The target is an HTH LytTR-type domain-containing protein from Spirosomataceae, and the sequence used here may be just one domain of it.

Target sequence: MHKLRKNEPNEIIYLKADSNYTIFEFTNGEKDISGFTLKHHQEKPELKGFLRVNRAYLLNPKYIDRIIKQDSTFDIRLSDGTKTKVSRRRLQTIIPRAEKYSLFG

The site combines a strand running from D65 to K69, the nearby F74, R77 and K83, and a helix that leads into the tail residues L103 and F104. The binder is an antibody Fv, numbered sequentially along each chain.

Starting design: VH: QVQLVQSGAEVKKPGSSVKVSCKSSGGSDNVQESSWVRQAPGQGLDWMGGISFIFGGTAYAQKFQGRVTISADIFSNTAYMELNSLTSEDTAVYFCARLERDGDNYYMDVWGQGTTVTVSS VL: QSALTQPPAVSGTPGQRVTISCSGSDSLLGVSDVNWYQQFPGTAPKLLIYSNNKRPSVVPDRFSGSKSGTSASLAISGLQSEDEAEYYCAALDPSLKIFVFGGGTQLTVL

Predicted complex (target, then binder):
């Protein structure tokens, strides 16, 4: 089990499912790898504010730079330039939890 | 390459309202937040207000509070600014601008061409 | 009476280095980054400098910015006649979620 350091959740940009592993992406460019699923990490109290946007990504809303409308989907851009897709249905479930990180709400 | 294209010039009478549109086109990225800034003849830039397209939140400068309404349609990538109860002091060029983010800082990285609104009797 | 104070005018000759100052309160420039915009007559403003000292790739490197405490400065080295324009500093008031522009500085190239 990956054990988070003090204040480490604020340093995490996102968690990503990759085959049998979960990858942690940090603000300093470092990565960690966990043998536990993305769902397992999502249930941890220290990651409670994080947003599950698809099967592959659990995002720290603090690092959402932009939500980009495409034709039939939305992209979420993170502070490191990473983009990931979110369906309209799932966006509706995350909007209330993400709005405090936008400039005007 | 993102471009912001605003609606055309308007001539209005005192007491009326004006609604200016600002459509984002080009590039793959849509506008998430935008601002409206006006400039009276020979004067500086005067921030009016802004909006989040996705979340719908707005903020307005105190000077315009109660007279301005900013709205957006994310599906058409268009923002609107409506200013009511016009006087001759509202004669100005009205700009829309896209807000971009760098950490905790926000800045206006793309500007529309401006819309001249003339208020005269 | 902007919360950001700029000189109304500065001038220089071609090849000189000129600076344009921008000062504000602790509650504004003490906590927020400064952005700079350039405006030619009859045109929309353009982003020149963001986040105190960052320059978009399309902006020549003779433009630079800095911020120390509650004061910010835009510097133009190797001044050219096409730099004659109005220059605005701006900052976000994070508590009110509003933007403040300086009064603008007219740069004249003699």
């Amino acid at each position: 089990m990956h054990k988070l350091r003090k204040n480490e959740p604020n340093e995490i940009i996102y968690l990503k499912a990759d085959s049998n592993y979960t990858i942690f992406e940090f603000t300093n460019g470092e990565k960690d790898i966990s043998g536990f699923t993305l769902k397992h990490h999502q249930e941890k109290p220290e990651l409670k504010g994080f947003l599950r946007v698809n099967r592959a990504y659990l995002l720290n809303p603090k690092y959402i730079d932009r939500i980009i409308k495409q034709d039939s989907t939305f992209d979420i851009r993170l502070s490191d330039g990473t983009k990931t897709k979110v369906s309209r249905r799932r966006l509706q479930t995350i909007i209330p939890r993400a709005e405090k990180y936008s400039l005007f709400g | 390459q993102v471009q912001l294209v605003q609606s055309g010039a308007e001539v209005k009478k005192p007491g009326s309202s004006v609604k200016v549109s600002c459509k984002s086109s080009g590039g793959s990225d849509n506008v998430q937040e935008s601002s409206w800034v006006r400039q009276a003849p020979g004067q500086g830039l005067d921030w009016m207000g802004g909006i989040s397209f996705i979340f719908g939140g707005t903020a307005y400068a105190q000077k315009f509070q109660g007279r301005v309404t900013i709205s957006a349609d994310i599906f058409s990538n268009t923002a609107y600014m409506e200013l009511n109860s016009l006087t001759s002091e509202d004669t100005a060029v009205y700009f829309c601008a896209r807000l971009e983010r760098d950490g905790d800082n926000y800045y206006m990285d793309v500007w529309g061409q401006g819309t001249t609104v003339t208020v005269s009797s | 009476q902007s919360a950001l104070t700029q000189p109304p005018a500065v001038s220089g000759t071609p090849g000189q280095r000129v600076t344009i100052s921008c000062s504000g309160s602790d509650s504004l420039l003490g906590v927020s980054d400064v952005n700079w915009y350039q405006q030619f007559p009859g045109t929309a403003p353009k982003l020149l400098i963001y986040s105190n000292n960052k320059r978009p790739s399309v902006v020549p490197d003779r433009f630079s910015g800095s911020k120390s405490g509650t004061s910010a400065s835009l510097a133009i080295s190797g001044l050219q006649s096409e730099d004659e324009a109005e220059y605005y500093c701006a900052a976000l008031d994070p508590s009110l979620k509003i933007f403040v522009f300086g009064g603008g500085t007219q740069l004249t190239v003699l």

All structures and effects described here come from calculations on the interface, and none from experiment. Each round is compared with the reference, the best design so far. Antibody residues are marked heavy-chain or light-chain, and unmarked residues belong to the target.

Round 1 makes the mutation heavy-chain Q32→L in CDR-H1, where the glutamine rests against R66 and hydrogen-bonds to the backbone of I67. Computed binding goes down, and the antibody can no longer be placed reliably. A leucine side chain cannot make that hydrogen bond, which may be the cause.

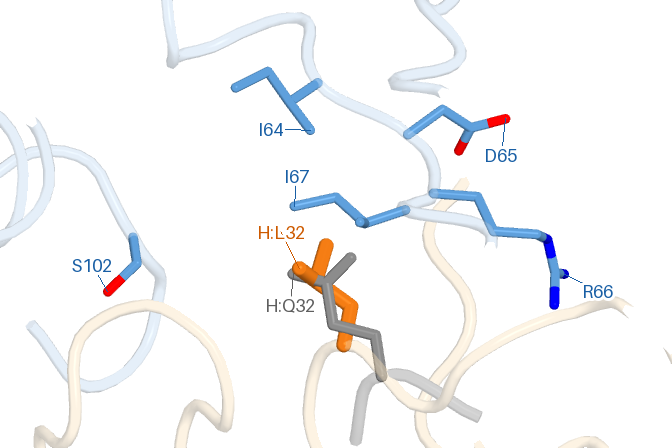
Heavy-chain Q32→L near R66 and I67, with the old side chain gray, the new one orange and target residues blue. In every panel, a dashed line is a polar contact in that particular model; only those that persist from model to model count as bonds in the text.

Round 2 tries heavy-chain G103→A at a CDR-H3 glycine with no lasting target contact. The predicted effect is neutral. The alanine grazes K62 and heavy-chain R101 settles against D65, but the starting design remains the reference.

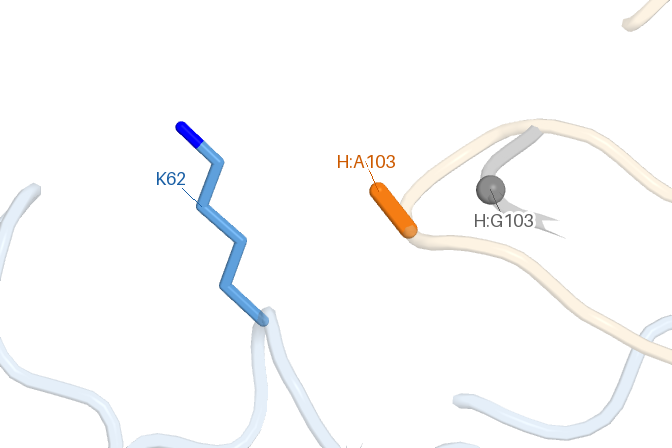
Heavy-chain G103→A beside K62.

In round 3, heavy-chain I54→T replaces a CDR-H2 isoleucine lying against I67 and F74. The mutation is predicted to stabilize the complex greatly and is carried forward. The threonine meets K69, while heavy-chain D29 reaches I68 and heavy-chain N30 gains a backbone hydrogen bond to Q70. A smaller, more polar side chain may let the loops seat better along the strand. There are apparent costs, since heavy-chain Q32 and E100 lose contact with R66 and heavy-chain D29 nears the like-charged D75, so the contacts explain the gain only in part.

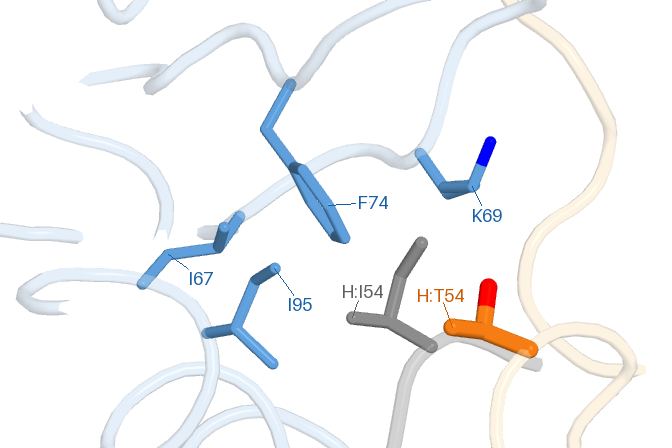
Heavy-chain I54→T among I67, K69, F74 and I95.

Round 4 combines heavy-chain N30→G, Q32→D, E33→H and R101→K. In the reference, the asparagine hydrogen-bonds with K69 and Q70, and the glutamine contacts I68 and the K69 backbone. The glutamate pairs with R66 and engages S102 through F104, while the arginine contacts R66, Y101 and the D65 backbone.

Computed binding goes up, and this variant becomes the reference. The glycine backbone now bonds to R66, and the aspartate lies against R66 while bonding to the I67 backbone. The histidine keeps a hydrogen bond to S102 and packing with L103 and F104. The lysine reaches the backbones of P61, K62 and I64, whose carbonyls should suit its ammonium group, and heavy-chain D29 gains salt bridges to R66 and R77. Better polar matching is a plausible reason, though no single mutation can be credited.

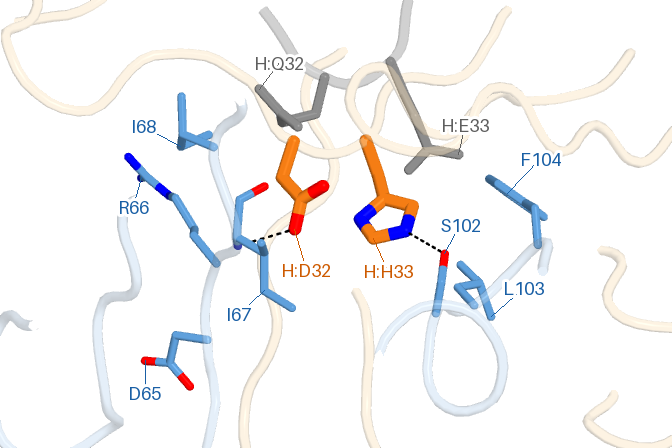
Heavy-chain E33→H and Q32→D with D65 through I68 and S102 through F104.

Round 5 introduces heavy-chain E100→Y in CDR-H3, where the glutamate again forms a salt bridge with R66. The mutation is expected to hurt and is dropped. Tyrosine still leans on R66, which suggests that packing alone does not replace an opposite charge here.

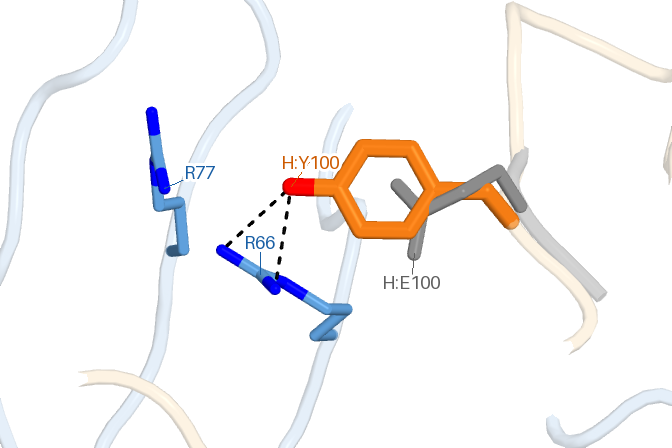
Heavy-chain E100→Y with R66 and R77.

Round 6 tests heavy-chain T54→S. In the current reference, the threonine bonds to the I67 backbone and fits against I67 and F74. Serine is inferior by the score. It bonds to the backbones of I67 and K69 but loses the packing, although heavy-chain F55 picks up contact with F74. Threonine, which stays, seems to offer both the hydroxyl that isoleucine lacks and the methyl that serine lacks.

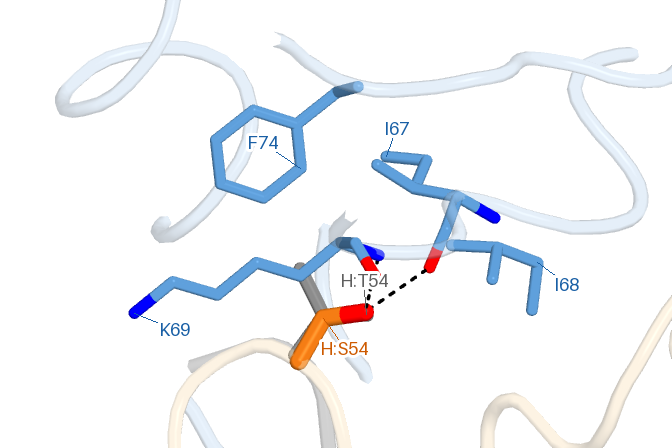
Heavy-chain T54→S with I67, I68, K69 and F74.

Round 7 brings together heavy-chain G30→E, T54→Y, A59→D and Y106→F. The glycine contacts R66, the threonine I67 and F74, the alanine F104 and the tyrosine L103. The predicted effect is strongly negative, and no dependable binding mode emerges. Crowding at the strand or a charge beside F104 could be responsible, but the causes cannot be separated.

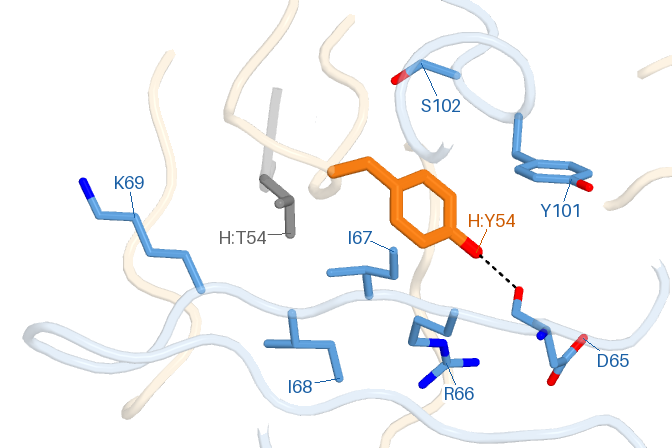
Heavy-chain T54→Y with D65 through K69, Y101 and S102.

In round 8, heavy-chain A59→M lengthens a CDR-H2 side chain that touches F104. Computed binding holds about level, so alanine stays. Methionine touches the same ring, suggesting room for more nonpolar bulk but little reward for it.

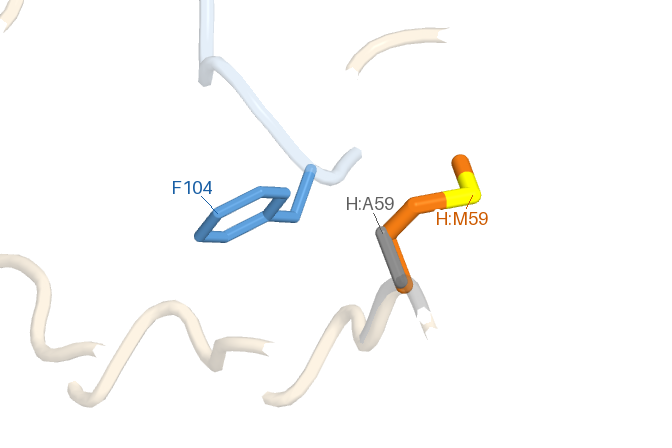
Heavy-chain A59→M beside F104.

Round 9 turns to light-chain K97→T in CDR-L3, where the lysine only brushes S102 through G105. The variant is about equal by the score and is not kept. Threonine sits against L103 and F104, but this added packing apparently contributes little.

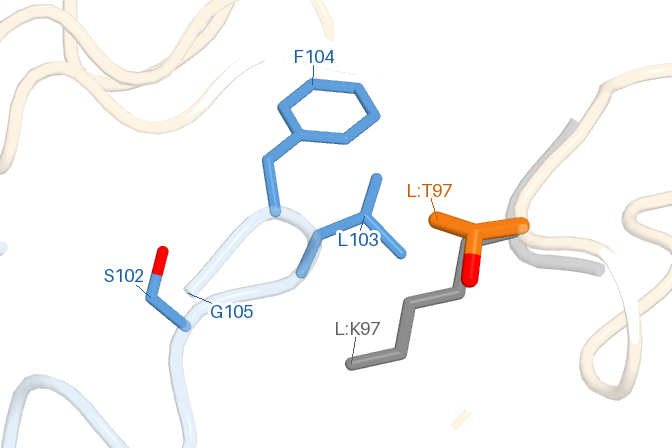
Light-chain K97→T with S102 through G105.

Round 10 reverses a CDR-H3 charge with heavy-chain R98→D, at an arginine lying close to R66. The predicted effect is positive, and the mutation joins the reference. The aspartate forms a salt bridge with R66, probably turning repulsion into attraction. That appears to outweigh the loss of the bridge between heavy-chain D29 and R66, and the approach of heavy-chain E100 to the acidic D65.

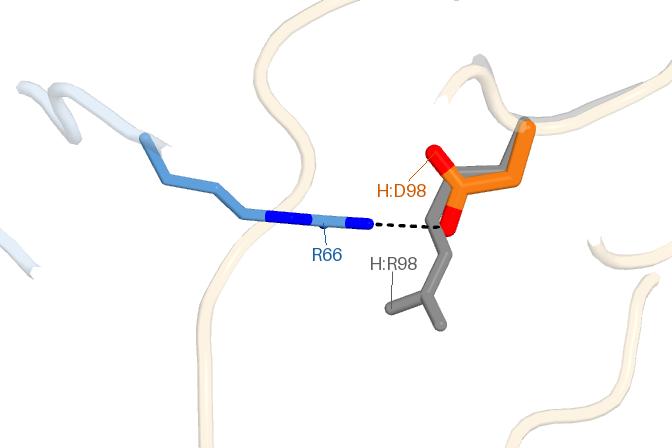
Heavy-chain R98→D beside R66.

Round 11 replaces that same partner of R66 through heavy-chain D98→W. This is predicted to destabilize the complex, so aspartate is retained. Tryptophan finds no persistent contact, and heavy-chain D29 stops packing against R77. With both arginine and tryptophan trailing aspartate, negative charge is the likely asset here.

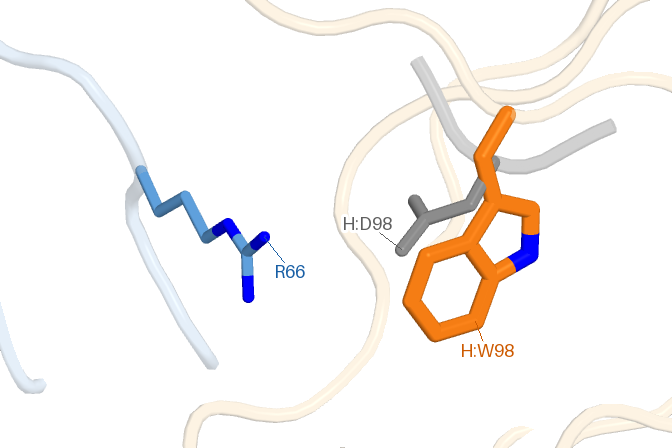
Heavy-chain D98→W beside R66.

Round 12 joins heavy-chain T54→E, F55→A and T58→I with light-chain K97→L. The first threonine contacts I67 and F74, and the phenylalanine nestles among I67, A98, E99 and S102. The other two residues skim the tail. Computed binding goes down sharply, leaving the antibody's placement uncertain. Removing the aromatic ring between strand and helix is a reasonable suspect, though it is not tested alone.

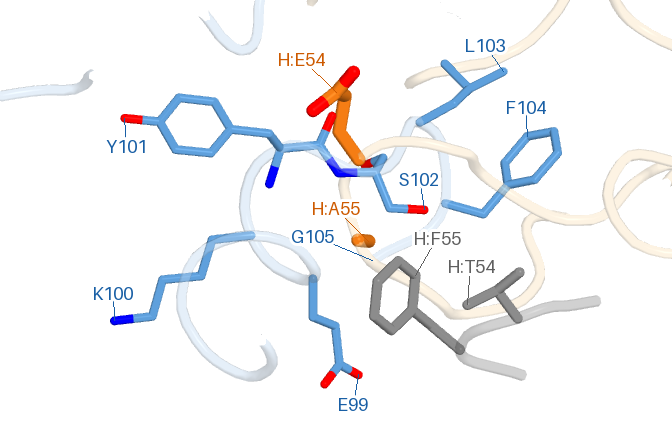
Heavy-chain T54→E and F55→A, laid onto the earlier design's pose, with E99 through G105.

Round 13 makes light-chain K54→N at a CDR-L2 lysine that has no regular partner on the target. It is expected neither to help nor to hurt and is left out. The asparagine is likewise unengaged, and heavy-chain D29 loses its packing with R66 at no evident cost.

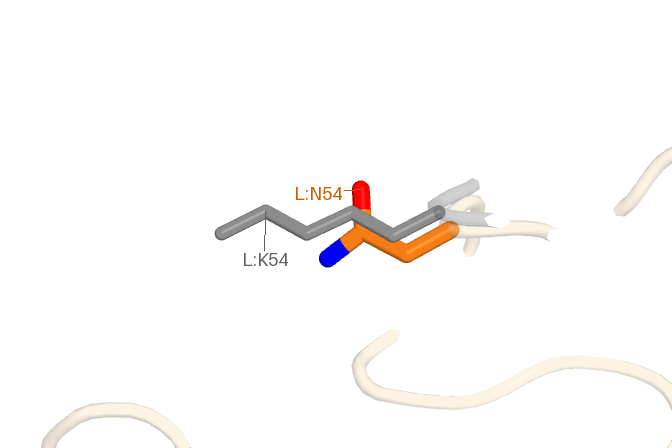
Light-chain K54→N, with no target residue near enough to draw.

In round 14, heavy-chain S34→M alters a CDR-H1 serine at the fringe of F104. Computed binding is essentially unchanged, as is the reference. Heavy-chain L99 gains a backbone hydrogen bond to R66, but the methionine still only grazes F104, so its extra length seems to go unused.

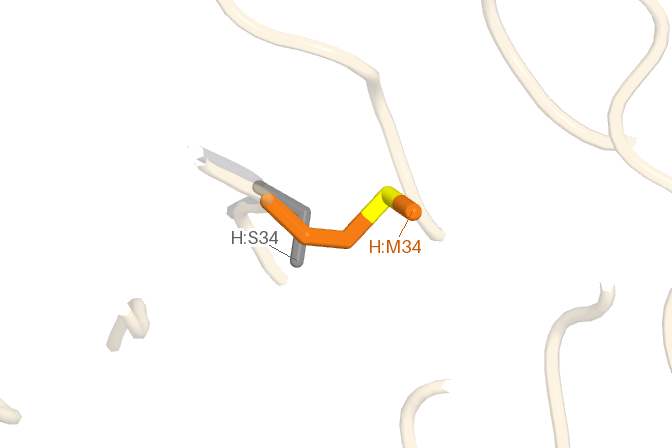
Heavy-chain S34→M, with no target residue within drawing range.

Round 15 removes a hydroxyl with heavy-chain Y107→F, at a CDR-H3 position without sustained target contact. The predicted effect is negligible, and tyrosine stays. Phenylalanine finds no partner either, while heavy-chain K101 gains packing with D65 and heavy-chain D29 loses it with R66.

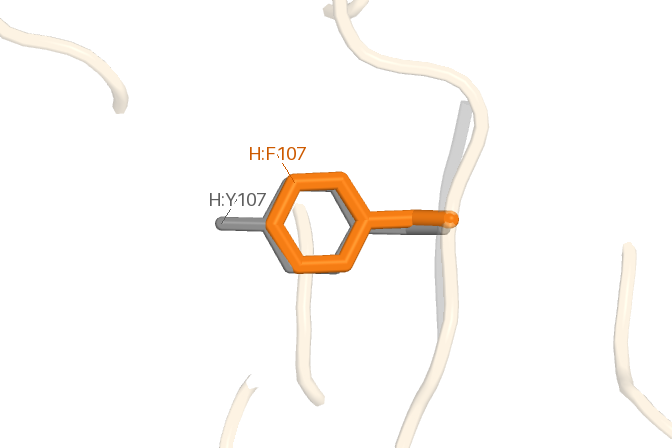
Heavy-chain Y107→F, with no target residue close enough to show.

Round 16 combines heavy-chain G30→V, D32→T, I51→Y and G103→W. The first two original residues engage the strand around R66 and I67. The isoleucine lightly touches F104, and the CDR-H3 glycine brushes K62 and Y63. The variant is far inferior by the score.

The antibody shifts on the target. Valine and threonine contact the strand, tyrosine skims L103, and tryptophan spreads across I13, T27, Y63, S79 and D80. Meanwhile heavy-chain D29 loses its salt bridges to R77 and K83. The added bulk may force an orientation in which new packing cannot repay the lost charge pairing, but the blame cannot be assigned to one mutation.

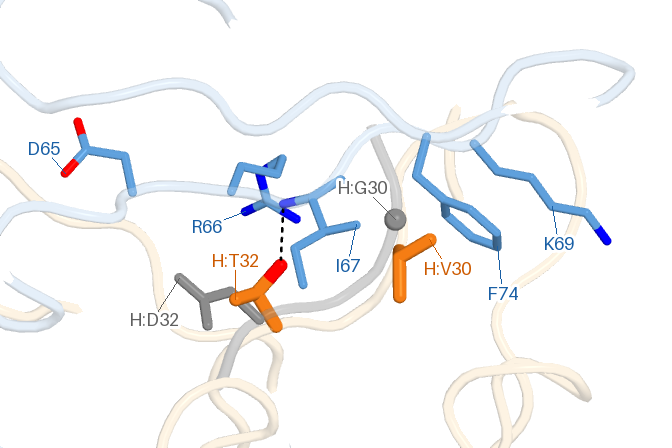
Heavy-chain D32→T and G30→V near R66, I67 and K69, with the old binder laid onto the new pose.

Round 17 tries heavy-chain Y106→L, at a CDR-H3 tyrosine resting on L103. The mutation is expected to hurt severely, and the model gives no trustworthy arrangement of the complex. Since leucine is also hydrophobic, the tyrosine probably supplies something more specific, such as its reach, flat ring or hydroxyl.

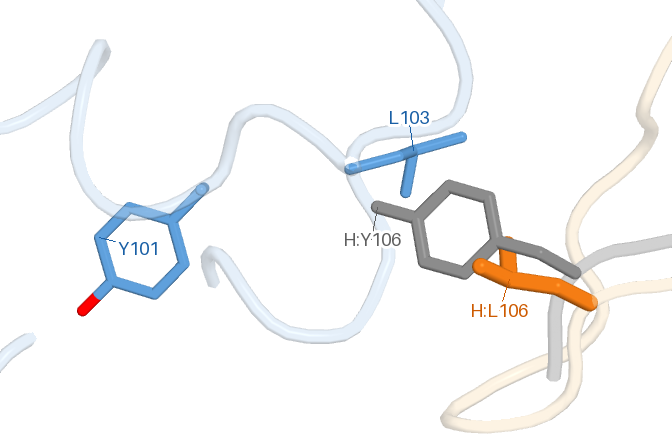
Heavy-chain Y106→L with Y101 and L103.

Round 18 makes heavy-chain I51→Y, T58→V and D104→S together with light-chain L92→A. The isoleucine and threonine lie at the edge of F104, the aspartate forms a salt bridge with K62, and the leucine presses against L103. The set is predicted to destabilize the complex greatly, and its geometry is too uncertain to assign contacts. Losing both a charge pair and part of the cover over L103 could explain this, though neither loss is isolated.

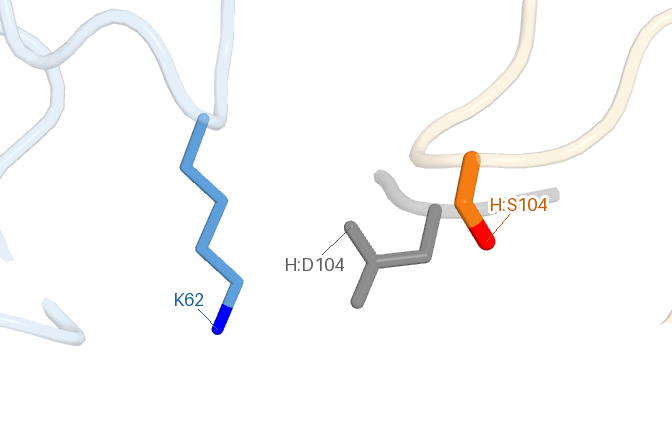
Heavy-chain D104→S beside K62.

The best design overall is the one from round 10, which is far superior to the start by the score. It carries heavy-chain N30→G, Q32→D, E33→H, I54→T, R98→D and R101→K.

Final design: VH: QVQLVQSGAEVKKPGSSVKVSCKSSGGSDGVDHSSWVRQAPGQGLDWMGGISFTFGGTAYAQKFQGRVTISADIFSNTAYMELNSLTSEDTAVYFCADLEKDGDNYYMDVWGQGTTVTVSS VL: QSALTQPPAVSGTPGQRVTISCSGSDSLLGVSDVNWYQQFPGTAPKLLIYSNNKRPSVVPDRFSGSKSGTSASLAISGLQSEDEAEYYCAALDPSLKIFVFGGGTQLTVL

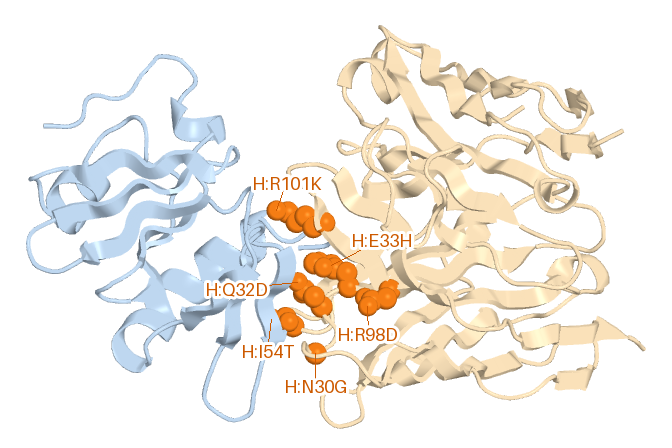
The whole final complex, with the target pale blue, the binder pale orange and side chains that differ from the start as orange spheres.

The predictions favor a binder that meets this target's basic residues with acids: heavy-chain D98 and E100 at R66, heavy-chain D29 at R77 and K83, and heavy-chain D104 at K62. Single mutations support the first two, while the others rest on modelled contacts and combined changes. Along the strand, the preference is for compact polar residues that can bond to the I67 backbone, as heavy-chain D32 and T54 do, with the threonine also packing against I67 and F74. Heavy-chain G30, D32, H33 and K101 are favored as a group.

The nonpolar parts of the site call for aromatic and aliphatic cover. Heavy-chain Y106 and light-chain L92 and F99 surround L103, heavy-chain H33, W47, A59 and L99 meet F104, and heavy-chain F55 lies between strand and helix. The predictions argue against leucine at heavy-chain 32 or 106, a positive charge at heavy-chain 98, trading the acids facing R66 for aromatics, and adding several bulky residues at once. Extra nonpolar contact at the margins is expected to bring little.